# Nanobody substitutions against a HIT family protein from Flavobacteriaceae

Target sequence: MLQNCRRRQFFGFSNLNPNAKGHTLCIPKQEINKIFDINDDLYLGLMAFAKKIAIALEKSVPCKRIGMAVIGLEVPHAHVHLIPLNEMNEMRFENKVTLTPEEFLALVATIQGNL

Starting nanobody, numbered sequentially along the chain: QVQLAESGGGLVQPGGSLRLSCSASGGFFLGYVMGWYRQAPGKQRELVASIQKLLGGTTNYADSVKGRFTISRDNVEKRVYLEMNNLKPEDTAVYYCNALNLLENYWGQGTQVTVSS

A model of the two together, with the target as the first chain:
């Protein structure tokens, strides 16, 4: 369950500038710059959290699968991208889609309901 | 837990300007999409603007406020601002600060903005 002690160490949130509808970020609450500098317990916890969010995403957004990536060159805070995929272009960060504010809020509510 | 407190509302003439401020305490400020919502008498609460820190501080605006309102955030002081210019009577509402992620949704108590000639 996302409510146990390890899950309180992480945030998941939908990206306002998404590659695809449902593009989600998972981050540790502790501010750590590079993902591979985090200790093993936090790293494993973040991956388990990201998997939990990805399962909810797959129920929430029509897609072939959920893609996962860690990059981190633009923002100095470790984060995991979860992107609903139908085509490889959706893993290209120069490709963006636009959601209206209403669409964004509805998407968040749907994902929350599947957690 | 996150606690949100709004300030800066008031009475202003059409064409005027106001700056709303929201202070956030508790919780991890960077982990939220921060937003301003408003609710006019007899209407439902609606999103005005939102801002997300990661990936360059992306912003979204309602069509009715684009070009007139600007949302910004100060991640050091844990504050969110709404600069409101060229205010119109239809902007009259209670404005609420919001902090949102996939697990949590927090609201402030609201601040009244009245635009009246």
């Amino acid at each position: 369950m996302l409510q146990n002690c390890r899950r309180r160490q992480f945030f998941g949130f939908s990206n306002l500038n998404p590659n695809a509808k449902g593009h989600t970020l998972c981050i540790p609450k502790q501010e750590i710059n590079k993902i591979f500098d985090i200790n093993d317990d936090l790293y494993l916890g973040l991956m388990a959290f990201a998997k939990k969010i990805a399962i909810a995403l797959e129920k929430s957004v029509p897609c072939k699968r959920i893609g996962m990536a860690v990059i981190g060159l633009e923002v100095p805070h470790a984060h995991v991208h979860l992107i609903p995929l139908n085509e490889m272009n959706e893993m290209r960060f120069e490709n963006k889609v636009t959601l209206t504010p209403e669409e964004f809020l509805a998407l968040v509510a749907t994902i929350q309901g599947n957690l | 837990q996150v606690q949100l407190a709004e300030s800066g509302g008031g009475l202003v003439q059409p064409g005027g300007s106001l700056r709303l401020s929201c202070s956030a305490s508790g919780g991890f400020f960077l982990g939220y999409v921060m937003g301003w919502y408003r609710q006019a008498p007899g209407k439902q609460r609606e999103l005005v603007a939102s801002i997300q820190k990661l990936l360059g501080g992306t912003t979204n605006y309602a069509d009715s406020v684009k070009g007139r309102f600007t949302i910004s955030r100060d991640n050091v002081e844990k504050r969110v601002y709404l600069e409101m210019n060229n205010l119109k009577p239809e902007d009259t509402a209670v404005y609420y600060c919001n902090a949102l992620n996939l697990l949590e949704n927090y609201w402030g108590q609201g601040t009244q903005v009245t635009v009246s000639s």

All structures and outcomes here are computed, and none is measured.

## Design 1: F28L

In the starting nanobody, our first reference, F28 of CDR1 lies against target F11, I27, K29, E31 and H77. The F28L variant is predicted to bind more tightly, and it becomes the reference.

L28 keeps only target F11 and K29, while binder L30 picks up target H77 and binder N60 reaches target P101. The smaller side chain may let the loop settle more comfortably.

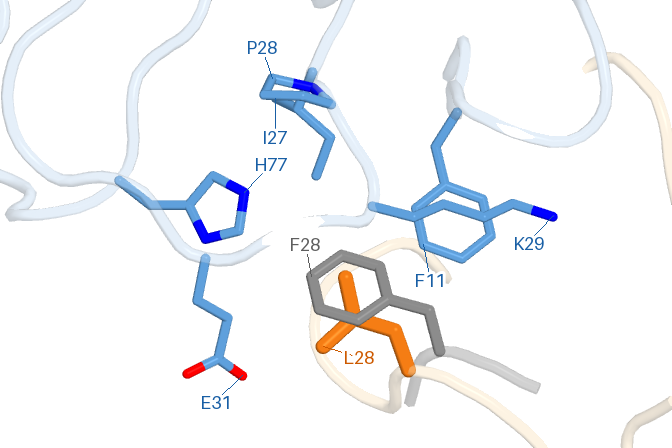
F28L near target F11, I27, K29, E31 and H77, with the old side chain gray, the new one orange and target residues blue. Throughout, dashed lines are the polar contacts of just the one model drawn; the discussion ignores those that don't recur across predictions.

## Design 2: L30M+Q52P

Binder L30 touches target H77. In CDR2, Q52 contacts target F13, N15 and L16 and hydrogen-bonds to the backbone of S14 and L16. Predicted engagement falls sharply, so the reference stays.

The variant cannot be placed reliably on the target. Proline lacks glutamine's hydrogen-bonding amide and restricts the backbone, a plausible cause, although L30M may contribute.

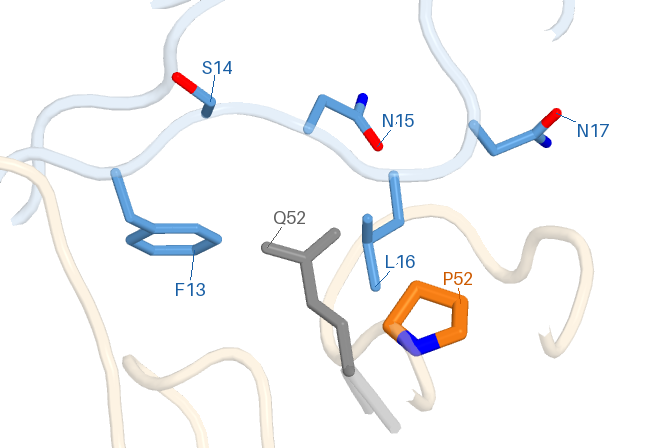
Q52P beside target F13, S14, N15 and L16.

## Design 3: L54G

Consider L54G, which removes a CDR2 side chain resting on target F13, L25 and V75. Relative to the reference, predicted affinity is greatly lowered, and leucine is retained.

No dependable binding arrangement emerges. Glycine probably leaves this hydrophobic patch uncovered while loosening the loop.

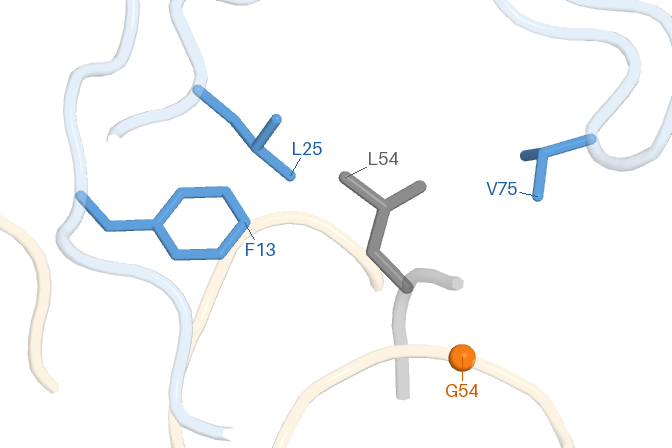
L54G with target F13, L25 and V75.

## Design 4: L102M

L102 in CDR3 forms a backbone-to-backbone hydrogen bond with target G12 and packs against G12, F13, V108 and I111. For L102M, computed binding is much lower, and the substitution is dropped.

The position of the bound nanobody becomes uncertain. Methionine is also hydrophobic, so the site may need leucine's compact, branched shape.

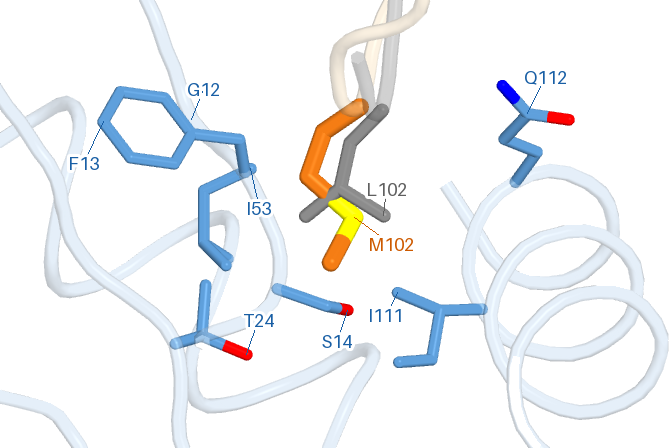
L102M among target G12, F13, I111 and Q112.

## Design 5: L30Y+L103K

Binder L30 contacts target H77, and L103 in CDR3 contacts target F49. In the L30Y+L103K variant, the modelled hold on the target is weaker, so neither substitution is kept.

Y30 still meets target H77, but K103 leaves F49 and only grazes Q112. A charge likely suits this hydrophobic spot poorly, though the two effects are not separated.

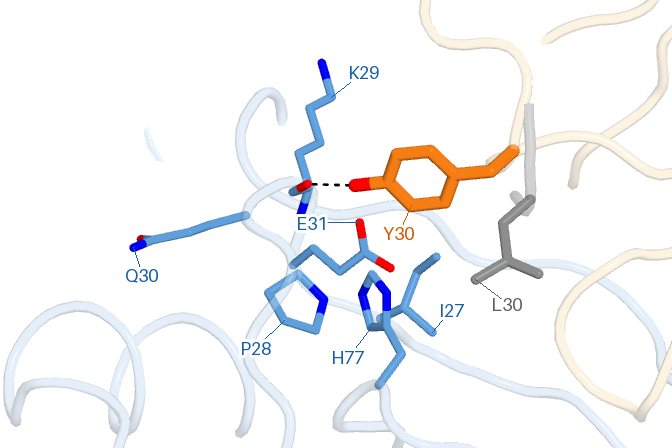
L30Y near target K29, E31 and H77.

## Design 6: Y32Q+L103Y

Y32 in CDR1 rests on target F11, and binder L103 on target F49. The Y32Q+L103Y variant is expected to bind about as well as the reference, which stands.

Q32 hardly reaches target F11, whereas Y103 spreads across target R7, F49, I53 and L115. A loss at one position may offset a gain at the other, or both may be neutral.

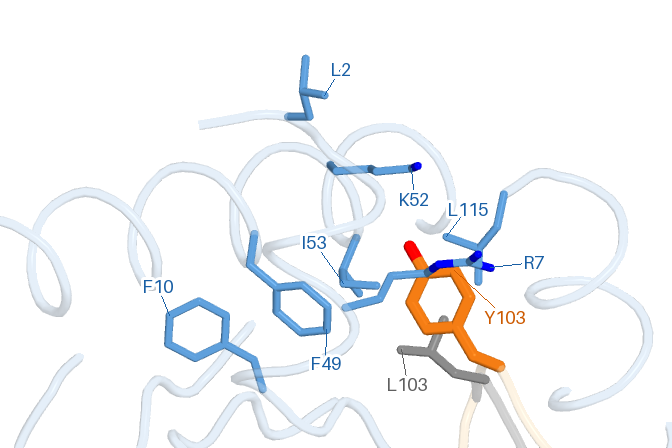
L103Y with target R7, F49, I53 and L115.

## Design 7: N101S

N101 in CDR3 touches target F13, and its backbone hydrogen-bonds to target Q112. Engagement by the N101S variant is predicted to strengthen, making it the new reference.

Serine preserves both interactions. CDR1 shifts, however: binder F29 now lies against target F11, F13 and I27, while binder L28 and L30 lose their contacts. A smaller residue may ease crowding near target F13.

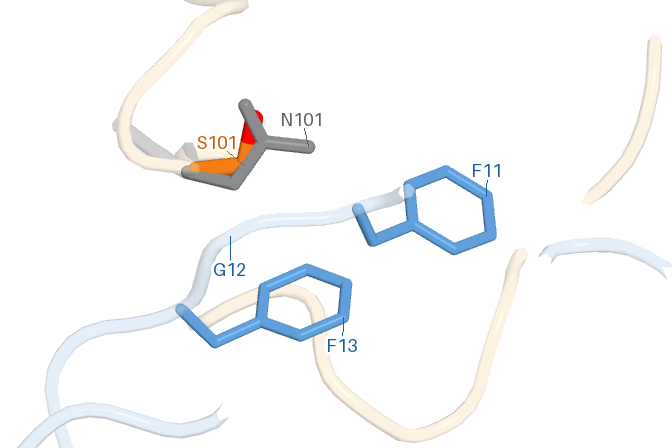
N101S beside target F11, G12 and F13.

## Design 8: V33A+S101N

Consider V33A+S101N. V33 in CDR1 contacts target F104, and binder S101 meets target F13 and Q112. Predicted affinity drops far below that of the reference, and both substitutions are discarded.

No bound structure can be trusted. Earlier designs accommodate N101, so suspicion falls on alanine being too short for target F104, but V33A is not tested alone.

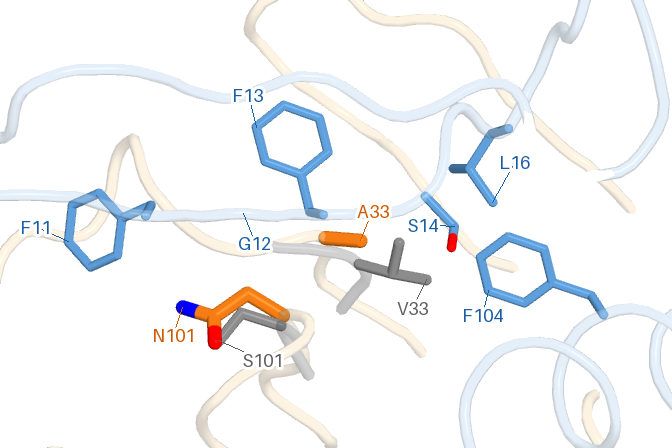
V33A+S101N near target F11, F13, L16 and F104.

## Design 9: V33L

V33L lengthens the binder side chain that touches target F104. For this variant, predicted binding is lower, and the reference is unchanged.

L33 reaches target L16 as well as F104, and binder E104 gains a salt bridge to target K29. Meanwhile target F13 exchanges binder F29, Y32 and S101 for Q52 and L54. These mixed changes do not clearly explain the result.

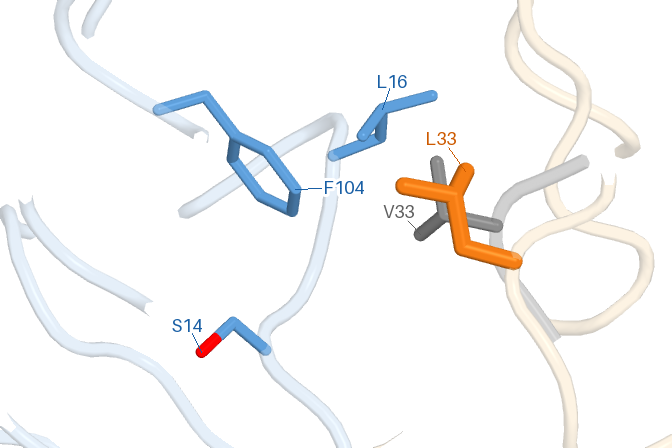
V33L with target S14, L16 and F104.

## Design 10: L55M

L55 in CDR2 sits against target L25 and V75. In the L55M variant, the predicted hold on the target is about the same, and leucine stays.

M55 keeps target L25 and trades V75 for H81. This site seems more forgiving of hydrophobic shape than the one around binder L102.

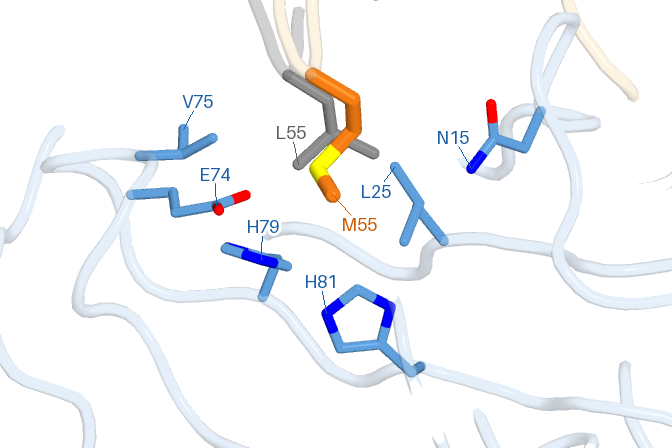
L55M near target L25, V75 and H81.

## Design 11: V33L+K53N

Binder V33 touches target F104, while K53 in CDR2 has no lasting target contact. The V33L+K53N variant is expected to bind less tightly than the reference and is set aside.

L33 again adds target L16, and N53 finds no stable partner. Binder F29 loses its contacts as L28 returns to target F11 and K29. The outcome resembles V33L alone, suggesting that K53N offers no rescue.

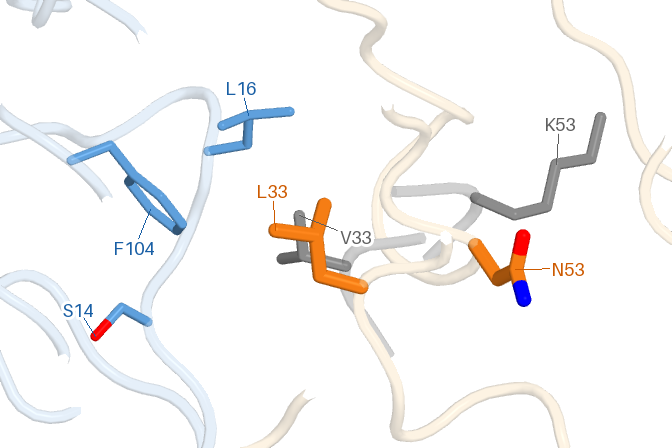
V33L+K53N, with target S14, L16 and F104 drawn.

## Design 12: S50K

S50 in CDR2 just brushes target L16. Modelled engagement by the S50K variant weakens greatly, so serine remains.

K50 presses against target L16 and F104, and binder F29 loses its contacts. Placing a long, charged side chain among hydrophobic residues probably costs more than the added packing returns.

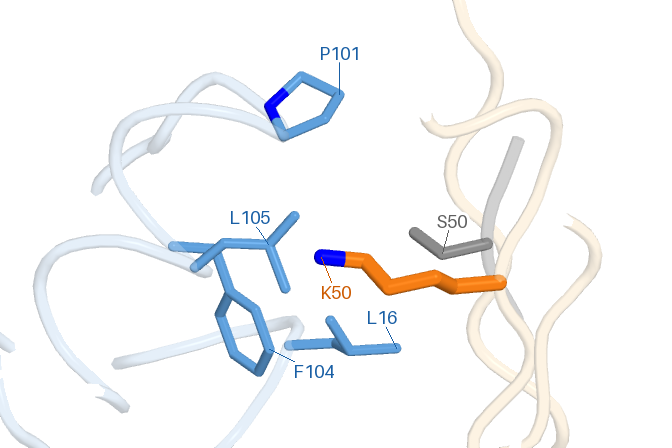
S50K with target L16, P101, F104 and L105.

## Design 13: L100S

Consider L100S, at a CDR3 position that leans on target V108. Relative to the reference, computed affinity is lowered, and the substitution is not adopted.

S100 makes no persistent contact, and binder F29 again leaves the target. Serine is presumably too short and polar to cover this face of the target helix.

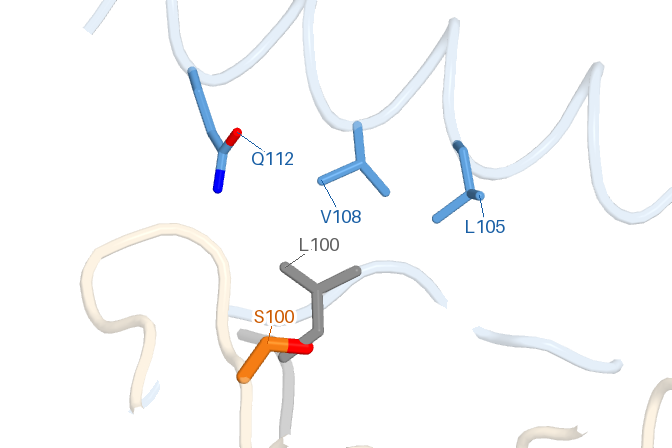
L100S near target L105, V108 and Q112.

## Design 14: V33L+G57I

Binder V33 contacts target F104, and G57 in CDR2 makes no consistent contact. For V33L+G57I, predicted binding is higher, and this design becomes the reference.

L33 spans target L16 and F104, while I57 has no regular target partner. Binder L28 and L30 regain their contacts as F29 withdraws. Because V33L alone is unfavorable, the gain appears to require G57I. Replacing glycine could stiffen CDR2, but the contacts do not establish why it helps.

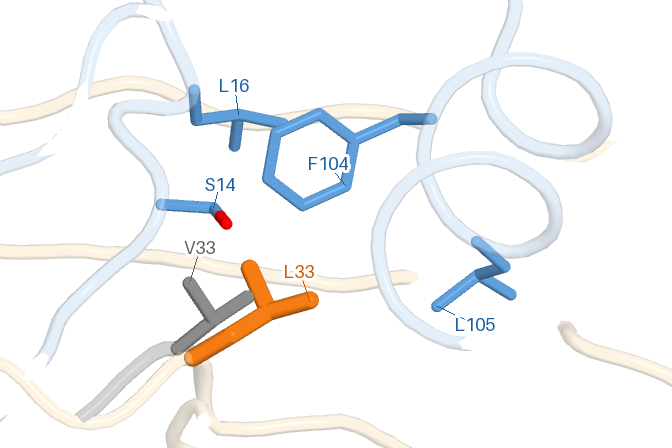
V33L with target S14, L16, F104 and L105.

## Design 15: L54A

Binder L54 now lies against target F13, N15 and L25. In the L54A variant, the modelled hold on the target is weaker, and leucine is kept.

A54 retains only target F13. Together with L54G, this suggests that the patch needs a side chain large enough to reach across to target L25.

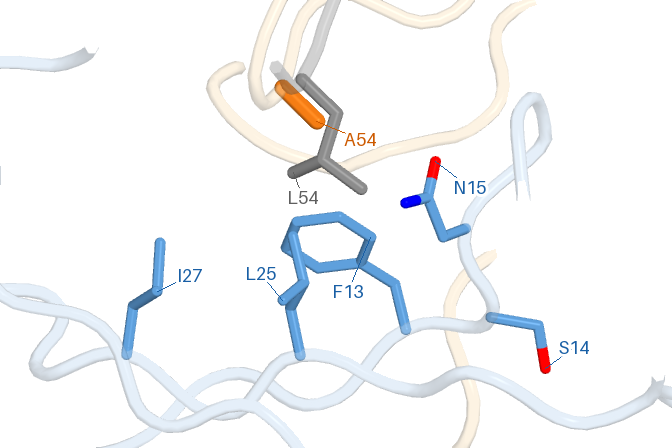
L54A beside target F13, N15 and L25.

## Design 16: Q52N

Binder Q52 touches target L16 and hydrogen-bonds to the backbone of target S14 and L16. The Q52N variant is predicted to bind far less tightly than the reference and is not carried forward.

N52 contacts target F13 and L16 but makes neither hydrogen bond. Asparagine offers the same amide on a chain one methylene shorter, so reach is the likely problem.

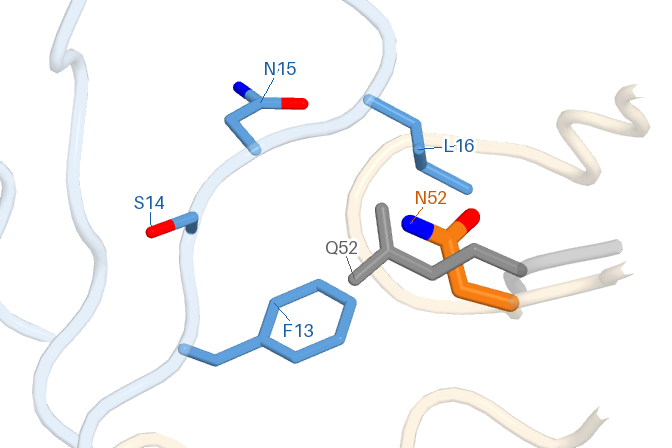
Q52N beside target F13, S14, N15 and L16.

## Design 17: G31L+S101F

G31 in CDR1 skims target F13. Binder S101 also touches that ring and hydrogen-bonds through its backbone to target Q112. Predicted engagement by G31L+S101F declines steeply, leaving the reference in place.

The variant has no reliable placement. Both substitutions add bulk near target F13, so crowding is plausible, but neither can be singled out.

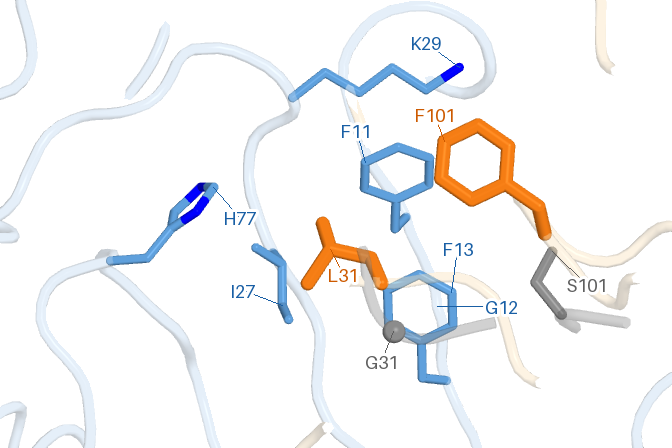
G31L+S101F laid onto the reference's pose, near target F11, G12, F13 and I27.

## Design 18: L33V

Consider L33V, which shortens the binder side chain spanning target L16 and F104. Predicted affinity is about level with the reference, which is retained.

V33 keeps only target F104, and binder L28 loses target K29. With I57 present, either valine or leucine serves, supporting G57I as the source of the gain in design 14.

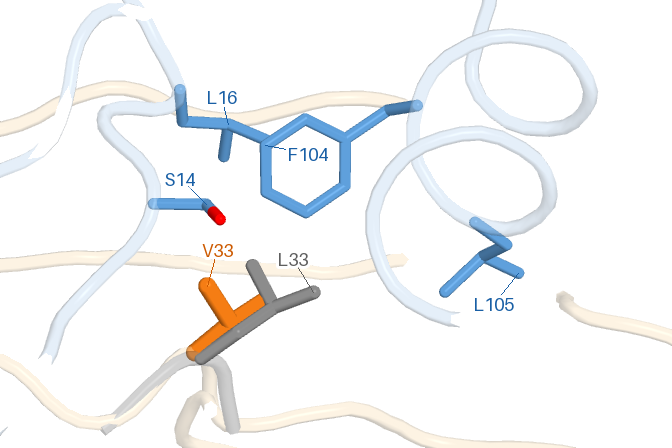
L33V with target S14, L16, F104 and L105.

## The resulting nanobody

The best design overall is design 14, carrying F28L+V33L+G57I+N101S. It is predicted to bind far more tightly than the starting nanobody, with moderate confidence in the modelled interface.

Final sequence: QVQLAESGGGLVQPGGSLRLSCSASGGLFLGYLMGWYRQAPGKQRELVASIQKLLGITTNYADSVKGRFTISRDNVEKRVYLEMNNLKPEDTAVYYCNALSLLENYWGQGTQVTVSS

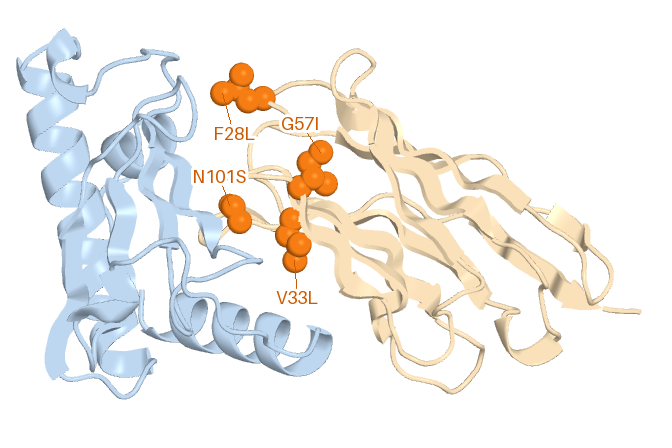
The whole final complex, with the target pale blue, the binder pale orange and side chains that differ from the start as orange spheres.

## What the predictions favor against this target

The predictions favor hydrophobic packing around a few well-placed hydrogen bonds. Binder position 52 calls for glutamine, long enough to reach the backbone of target S14 and L16. Position 102 prefers leucine to methionine where its backbone pairs with target G12. Leucine is also favored at binder 54, over target F13 and L25, and at binder 100, against target V108. Framework Y37 and L47 cover target L105 but remain untested.

Small residues suit binder positions 50 and 101, with serine preferred at both. Leucine does better than phenylalanine at 28, and isoleucine appears helpful at 57 without a stable target contact. There is latitude for leucine or methionine at 55 and, with I57 present, valine or leucine at 33. Position 103 appears to accept leucine or tyrosine against target F49.

The predictions argue against shortening binder 52, 54 or 100 and against lysine at 50. Less certainly, because the substitutions come in pairs, they discourage alanine at 33, lysine at 103 and added bulk at 31 and 101 beside target F13.